The target is a hydrogenase maturation protease from Halobacteria.

Target sequence: MTDGDVTDVGDTAVDDDGSPDAEPDVLVACMGNVLRGDDGFGVAVAEALADRDLPPGVTVTEVGISGVSMAQDLMDGYDAMVLVDAMERGADPGTVHVERAEVPDLDDYSRREIGSFAADMHQTDPAKVLVLGEALSVLPEPTVLVGCEPRDTDDLADSLSEPVRAAVPRAVDHVETVLAEVRSMADA

Starting minibinder: PDRDTRRLFNYFMQEILKKLFEGDEDLDDVLDYYYDRARDYFNGDAVLELFERVEKIYRKILNI

In silico complex, binder last:
């Protein structure tokens, strides 16, 4: 009953002023498209995380989450966010990068563009997630990017390339390390 | 509500926001258009909740 209760969603978000409690609330947003080869990396990480015992307060969202659902999740207030996606940084395929996200400059976007990010049925772009969060004044600090160098994203392959598939467990370990680090910082 | 009800609620939010940001219609006109449509699936309290959430997102983005 409480899961999916339409009246509960808005009331909870409004009453939560974002005050920290003993356990930080962390959003893990796993992005990408399973139909485009290594662009499915984030979904693979989300599937692997489902098999883990995650700390209390961790919410994992998967590829295909709507911009509206993402906006509502962010407006509930999170202490931190982890974005997981394929990322090109010029390294060898399968290399995992862990980076703190930079706050976007909203002057680079029109209100129409930002509104379209919220109305997008399938939010698959971490840059749009960052812009939407900043626009709504709810972008968590910190927000951390966990990315994997792709090899094959233009293929019609329905699976990850070998180096990217091998990186999934390492990326999961990095996500768990970030989650532990955020929890340690909340004690401050 | 179940997963299908939550998905339908989000669908209405997306359609309303799309009309607001991609069209020239004001908030009240867009909400009037969607009221009867949403009432086919949701009771009045749920439709009010839907509209409050849409309005909050819309106004925050509009006021950047």
């Amino acid at each position: 009953m409480t899961d999916g209760d339409v009246t509960d969603v808005g009331d909870t978000a409004v009453d939560d002023d974002g005050s920290p409690d003993a356990e930080p609330d962390v959003l893990v947003a796993c992005m990408g498209n399973v139909l485009r080869g290594d662009d499915g990396f984030g979904v693979a990480v989300a599937e692997a995380l489902a098999d883990r015992d995650l700390p209390p307060g961790v919410t994992v969202t998967e590829v295909g989450i709507s911009g509206v659902s993402m906006a509502q999740d962010l407006m509930d207030g999170y202490d931190a966010m982890v974005l997981v996606d394929a990322m090109e940084r010029g390294a060898d395929p399968g290399t995992v990068h862990v980076e703190r996200a930079e706050v976007p400059d909203l002057d680079d976007y029109s209100r129409r563009e930002i509104g379209s990010f919220a109305a997008d049925m399938h939010q698959t772009d971490p840059a749009k997630v960052l812009v939407l969060g900043e626009a709504l004044s709810v972008l968590p600090e910190p927000t951390v990017l966990v990315g994997c160098e792709p090899r094959d994203t233009d293929d019609l392959a329905d699976s990850l390339s070998e180096p990217v598939r091998a990186a999934v467990p390492r990326a999961v370990d990095h996500v768990e390390t970030v989650l532990a680090e955020v929890r340690s910082m909340a004690d401050a | 509500p179940d997963r299908d009800t939550r998905r339908l609620f989000n669908y209405f939010m997306q359609e309303i926001l799309k009309k607001l940001f991609e069209g020239d219609e004001d908030l009240d006109d867009v909400l009037d258009y969607y009221y009867d449509r949403a009432r086919d699936y949701f009771n009045g309290d749920a439709v009010l909740e839907l509209f409050e959430r849409v309005e909050k997102i819309y106004r925050k983005i509009l006021n950047i």

The structures and binding effects described here, however plausible, were computed rather than measured.

The first variant carried Pro1→Ile, which seemed to leave predicted affinity where it was. At the binder's N-terminal tip, neither residue made lasting contact with the target. The starting sequence remained the working design.

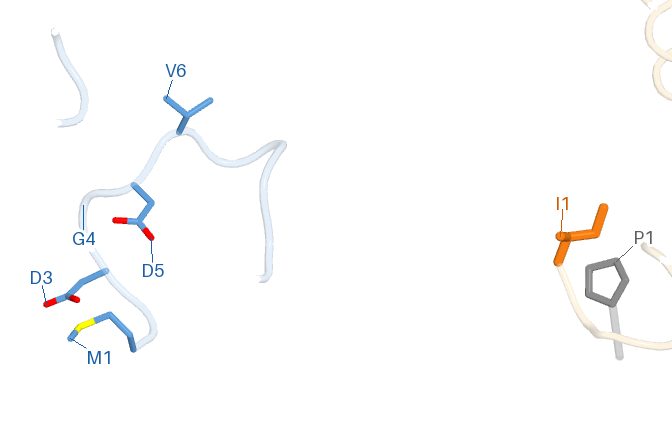
Pro1→Ile, with the old side chain in gray, the new one in orange, and target residues Met1, Asp3, Gly4, Asp5 and Val6 in blue. Throughout, dashed lines are the polar contacts of just the one model drawn; only those that persist from model to model count as bonds in the text.

With Lys56→Glu, predicted affinity exceeded that of the working design. Both side chains rested against the target's Met75 from helix 3, while binder Lys60 lost a hydrogen bond to the backbone of target Leu136. These contacts don't explain the gain, though glutamate may have eased repulsion among the helix's positive charges. The mutation was kept.

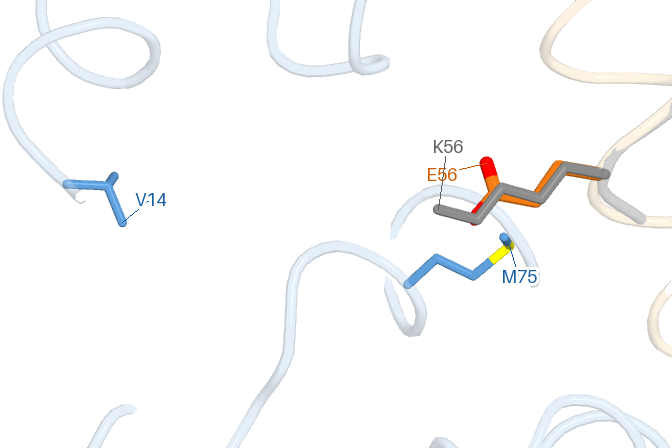
Lys56→Glu, shown with the target's Val14 and Met75.

In the presence of Glu49→Phe and Ile61→Phe, modelled binding appeared greatly diminished. Both sites lay in helix 3. Glu49 had no stable contact, but Ile61 had nestled among the target's Arg111, Ile114 and Leu136. The variant could not be placed reliably on the target, perhaps because a rigid ring was too bulky for that niche.

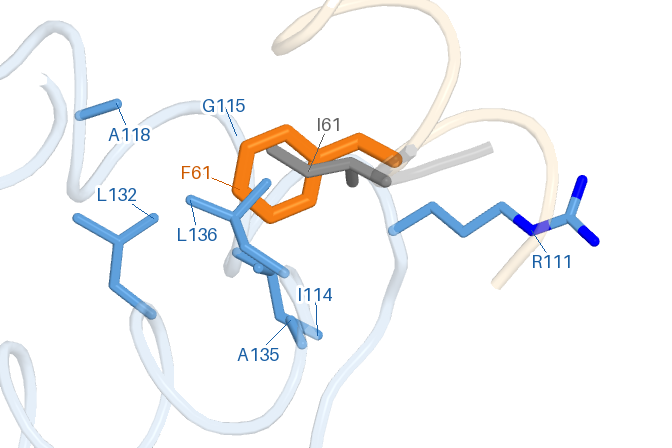
Ile61→Phe among target residues including Arg111, Ile114 and Leu136.

When the binder took on Ile57→Trp and Ile61→Asn, its predicted engagement was severely impaired. Ile57 had leaned on the target's Met75, a helical turn from Ile61, and no dependable binding arrangement emerged without the pair. Tryptophan may have crowded the interface, or polar asparagine may have suited the greasy patch at position 61 poorly.

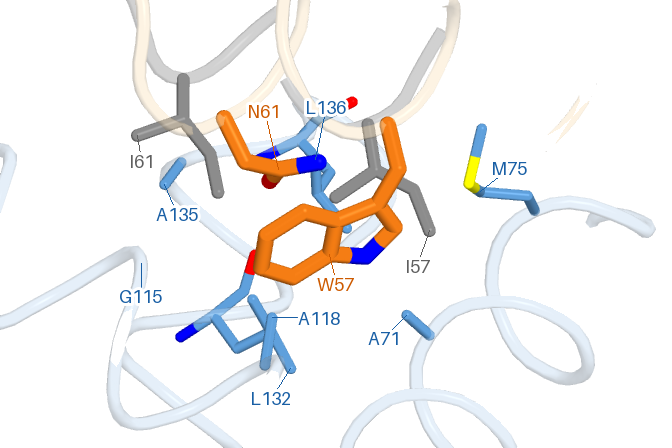
Ile57→Trp and Ile61→Asn, overlaid on the earlier design's pose, with target residues including Met75, Leu132 and Leu136.

The pairing of Glu52→Met and Ile57→Tyr fell far short of the working design in the predictions. Glu52, on helix 3, had no regular partner, whereas Ile57 had met the target's Met75. The binder's placement again became uncertain. This hinted that position 57 had little room for an aromatic ring, although it was never changed alone.

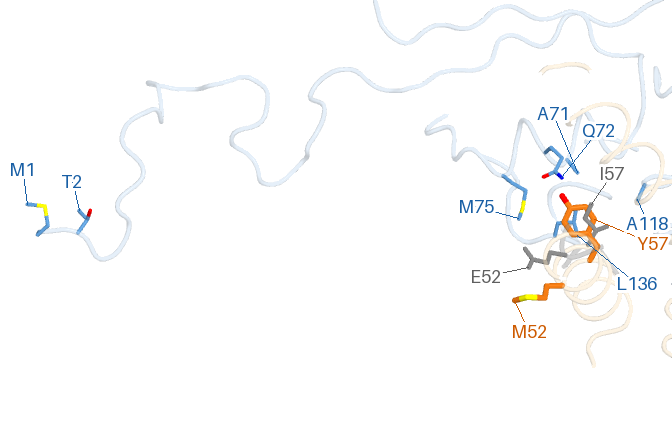
Ile57→Tyr and Glu52→Met, with target residues including Ala71, Gln72 and Met75.

As for Gln14→Phe with Glu52→Asn, the combination sharply weakened computed affinity. Gln14, on helix 1, had hydrogen-bonded to the target's Ser66 and lain against its Val68, Ala119 and Met121. No convincing complex emerged. Phenylalanine's bulk was a plausible cause, but a contribution from position 52 could not be excluded.

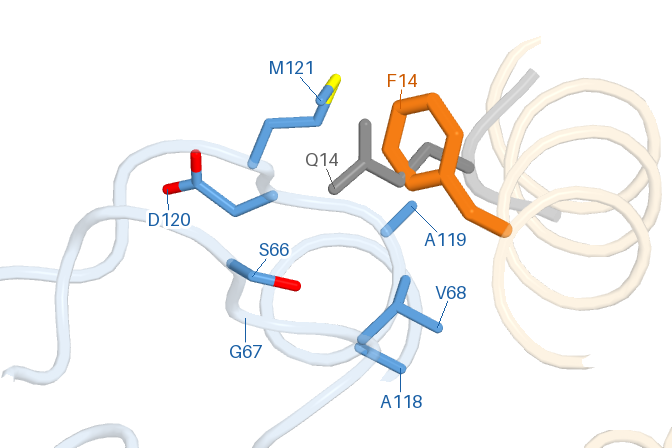
Gln14→Phe near the target's Ser66, Val68, Ala119 and Met121.

Asp2→Ala seemed to leave predicted affinity unchanged. Neither residue engaged the target from the N-terminal loop, so the charge probably mattered little. The working design kept its aspartate.

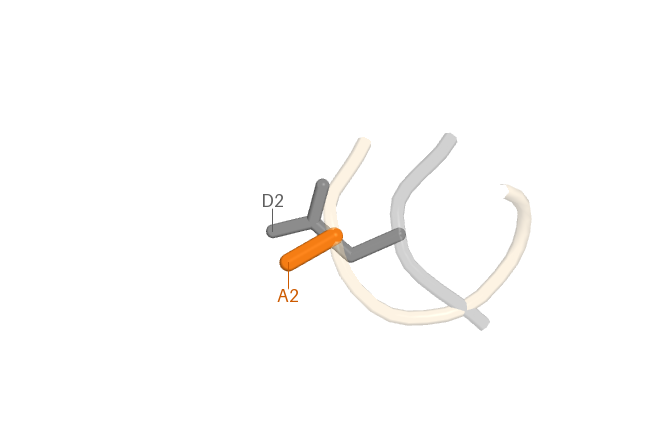
Asp2→Ala, with no target residue near enough to draw.

The affinity computed for Gln14→Glu roughly equalled that of the working design. Glutamate still touched the target's Val68 and Ala119, but gave up the Met121 contact and the Ser66 hydrogen bond. That suggested the bond was dispensable, at least with a side chain of similar size. The mutation was not adopted.

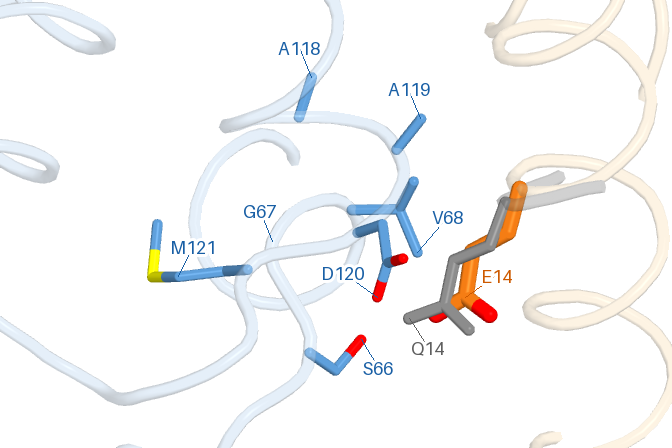
Gln14→Glu beside the target's Ser66, Val68, Ala119 and Met121.

With Met13→Ala and Phe21→Ala present, modelled binding appeared much weaker. On helix 1, Met13 had covered the target's Val68 and Gln72, and Phe21 had lain over its Gly115, where the lack of a side chain lets a ring approach closely. The variant found no reliable fit, probably because alanine left too little nonpolar surface at one or both sites.

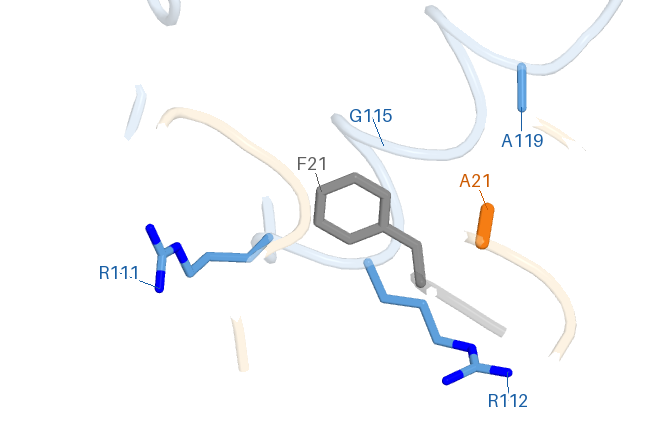
Phe21→Ala, with the target's Arg111, Arg112, Gly115 and Ala119.

Giving the binder Tyr11→Phe and Glu22→Thr was predicted to impair its engagement. Both helix 1 positions lost contact: Tyr11 had grazed the target's Met121, which phenylalanine no longer did, and threonine only brushed the target's Arg112, where Glu22 had rested. Losing reach toward that arginine may have contributed.

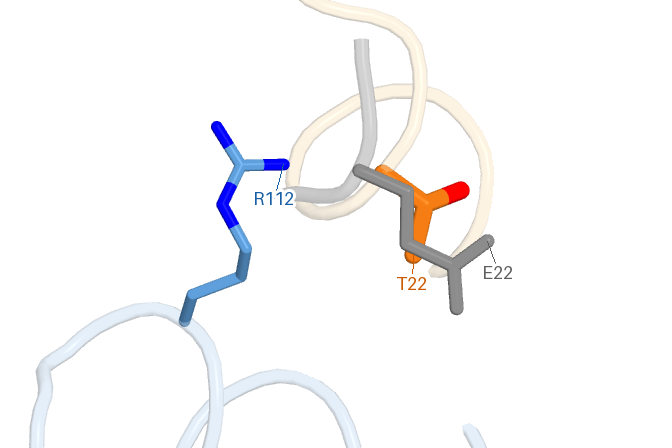
Glu22→Thr next to the target's Arg112.

A variant combining Lys18→Arg and Glu22→His about matched the working design in predicted binding. Lys18 had only skimmed the target's Ala119 from helix 1, whereas arginine hydrogen-bonded to its backbone. Histidine stayed against target Arg112 and hydrogen-bonded to it and Ser116, and binder Lys60 regained its bond to target Leu136. The new bonds may have merely replaced bonds to water, and neither mutation was kept.

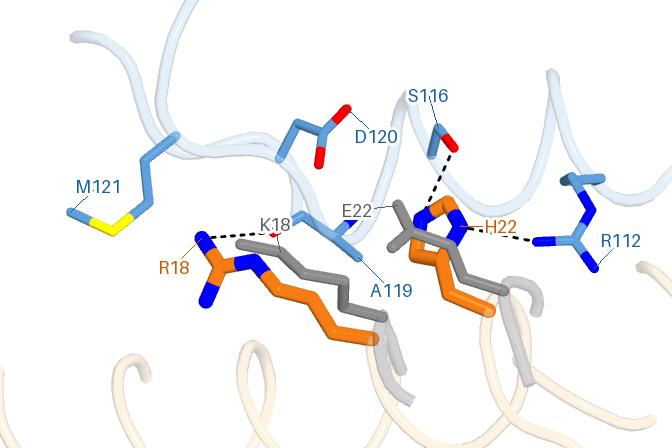
Glu22→His and Lys18→Arg, with target residues including Arg112, Ser116 and Ala119.

Together, Gln14→Ile and Leu62→Met improved predicted affinity. Isoleucine dropped the bond to the target's Ser66 but kept the contacts with Val68, Ala119 and Met121, a nonpolar patch that plausibly suited it. On helix 3, Met62 retained a backbone hydrogen bond to target Arg111 and also settled against that residue. Binder Asn10 gained a hydrogen bond to target Ser69. Neither mutation could be credited alone, and both joined the working design.

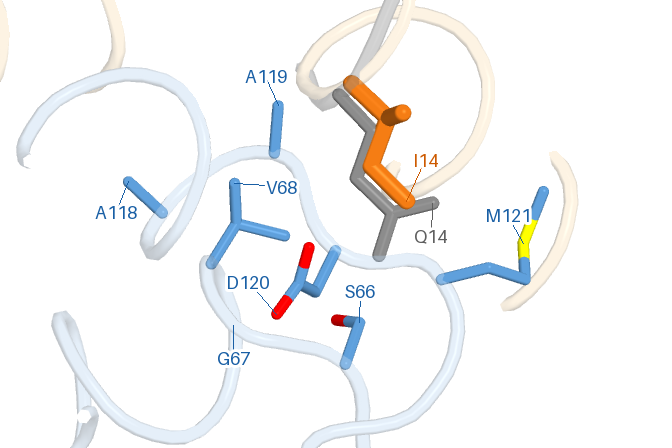
Gln14→Ile amid the target's Ser66, Val68, Ala119 and Met121.

Met13→Leu with Arg37→Asp seemed to leave predicted affinity far lower. Met13 had pressed against the target's Val68 and Gln72, while Arg37, on helix 2, had no persistent contact. The variant's position on the target was unresolved. Branched leucine may have fitted less well than flexible methionine, or the charge reversal may have unsettled the binder itself.

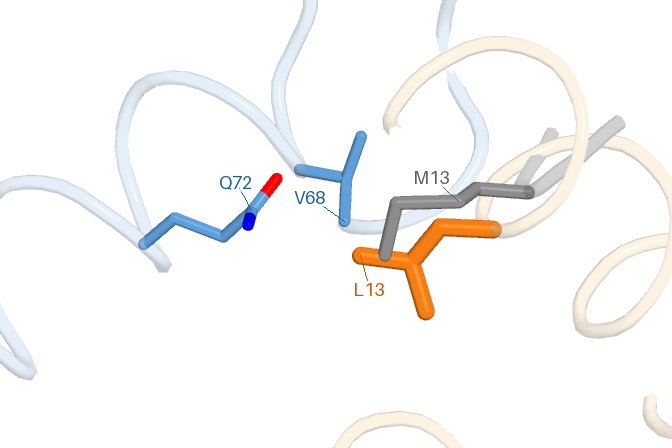
Met13→Leu beside the target's Val68 and Gln72.

The affinity expected from Arg6→Lys and Phe21→Tyr trailed far behind that of the working design. On helix 1, position 6 lost a faint contact with the target's Glu62, while tyrosine stayed over target Gly115 and also reached Arg111. Such modest changes don't account for the drop, though burying tyrosine's hydroxyl might have been costly.

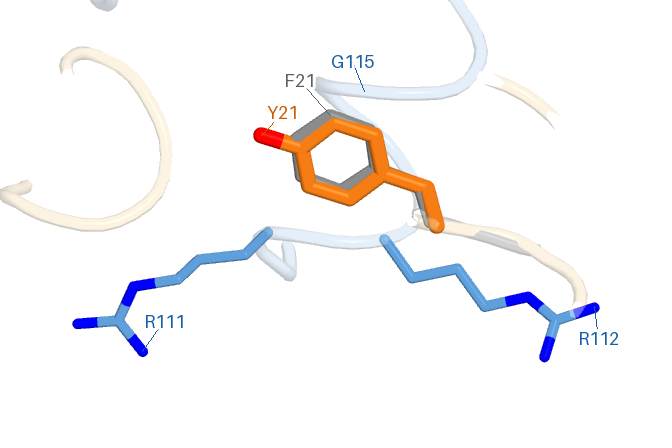
Phe21→Tyr, with the target's Arg111, Arg112 and Gly115.

In the presence of Asn10→Lys and Met13→Phe, modelled binding appeared diminished. Lysine traded the hydrogen bond to the target's Ser69 for one to its Ser66 backbone, and lay along Gly67, Val68 and Ser69. Phenylalanine touched target Ser69, Ala71 and Gln72, but both it and binder Ile14 lost contact with Val68. That loss may have outweighed the gains, which included a backbone hydrogen bond from binder Phe21 to target Arg112.

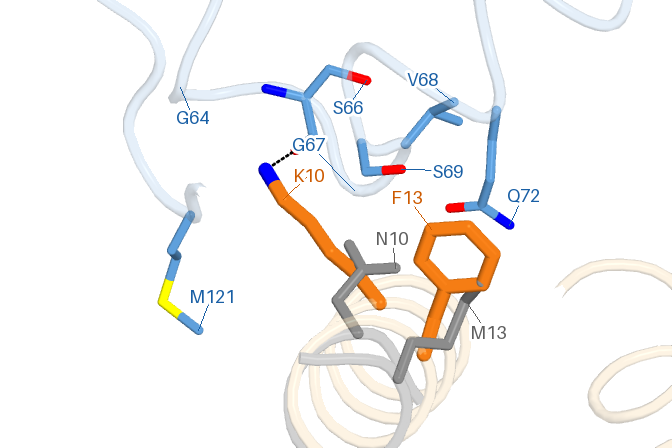
Asn10→Lys and Met13→Phe, with target residues including Ser66, Val68, Ser69 and Gln72.

When the binder took on Asn10→Asp and Ile64→Val, its predicted engagement was enhanced. Aspartate stayed against the target's Val68 and hydrogen-bonded to both Ser66 and Ser69, where asparagine had bonded only to Ser69. A carboxylate is a good acceptor for serine hydroxyls, which may have helped. At the C-terminus, valine kept the contacts with target Leu106 and Ala135 and recovered a backbone hydrogen bond to Arg111 seen in the starting design. Either mutation could have driven the gain, and both were carried forward.

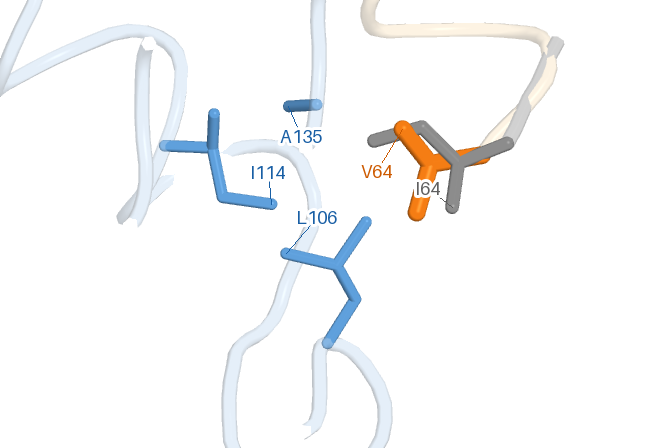
Ile64→Val near the target's Leu106, Ile114 and Ala135.

Val30→Ala with Asp32→Asn came out about level with the working design in the predictions. These helix 2 positions made no sustained contact with the target before or after, and the mutations were set aside.

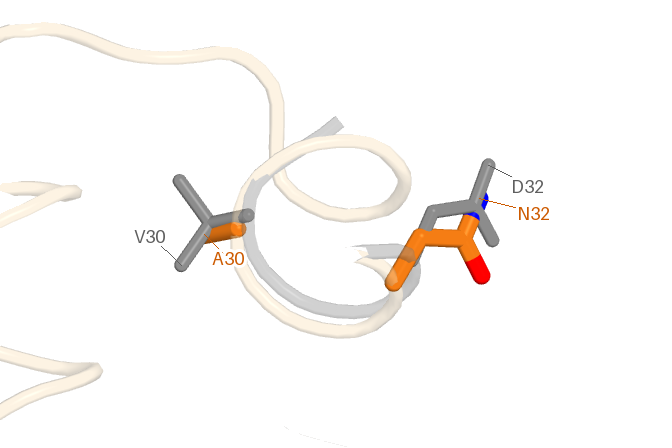
Val30→Ala and Asp32→Asn, with no target residue close enough to show.

The best design overall carried Asn10→Asp, Gln14→Ile, Lys56→Glu, Leu62→Met and Ile64→Val. It was predicted to bind far better than the starting design, with a confidently modelled interface.

Final sequence: PDRDTRRLFDYFMIEILKKLFEGDEDLDDVLDYYYDRARDYFNGDAVLELFERVEEIYRKIMNV

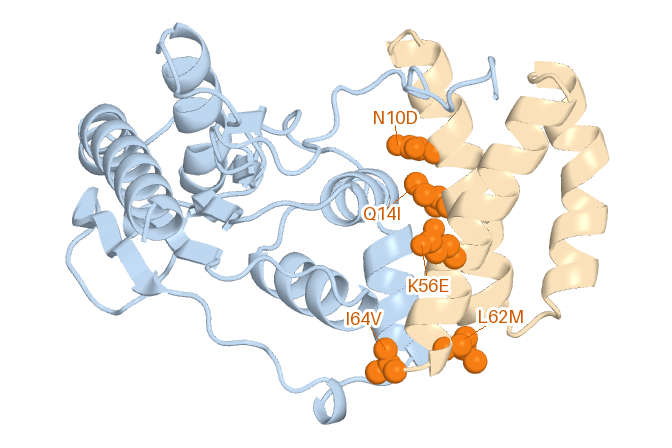
The final complex, with the target in pale blue, the binder in pale orange, and side chains that differ from the start as orange spheres.

For this target, the predictions favored close nonpolar contacts supported by a few well-placed hydrogen bonds. On binder helix 1, that meant aspartate at 10 for the target's Ser66 and Ser69, methionine at 13 and isoleucine at 14 around its Val68, and phenylalanine at 21 over its Gly115. Binder Arg3 added a salt bridge to target Glu62, and binder Leu17 met target Ala118, though neither was varied.

On helix 3 and the tail, the predictions favored glutamate at 56 beside the target's Met75, isoleucines at 57 and 61, methionine at 62 against its Arg111, and a small hydrophobic residue at 64 near its Leu106 and Ala135. Binder Lys60 rested on target Leu136, and the backbone at 62 and 64 held target Arg111.

The predictions disfavored variants with aromatic rings at binder positions 13, 14, 57 or 61, and every variant that replaced Met13, Phe21 or Ile61, although all of that evidence came from paired mutations. Changes confined to positions away from the interface brought no predicted benefit, and extra hydrogen bonds did not guarantee one.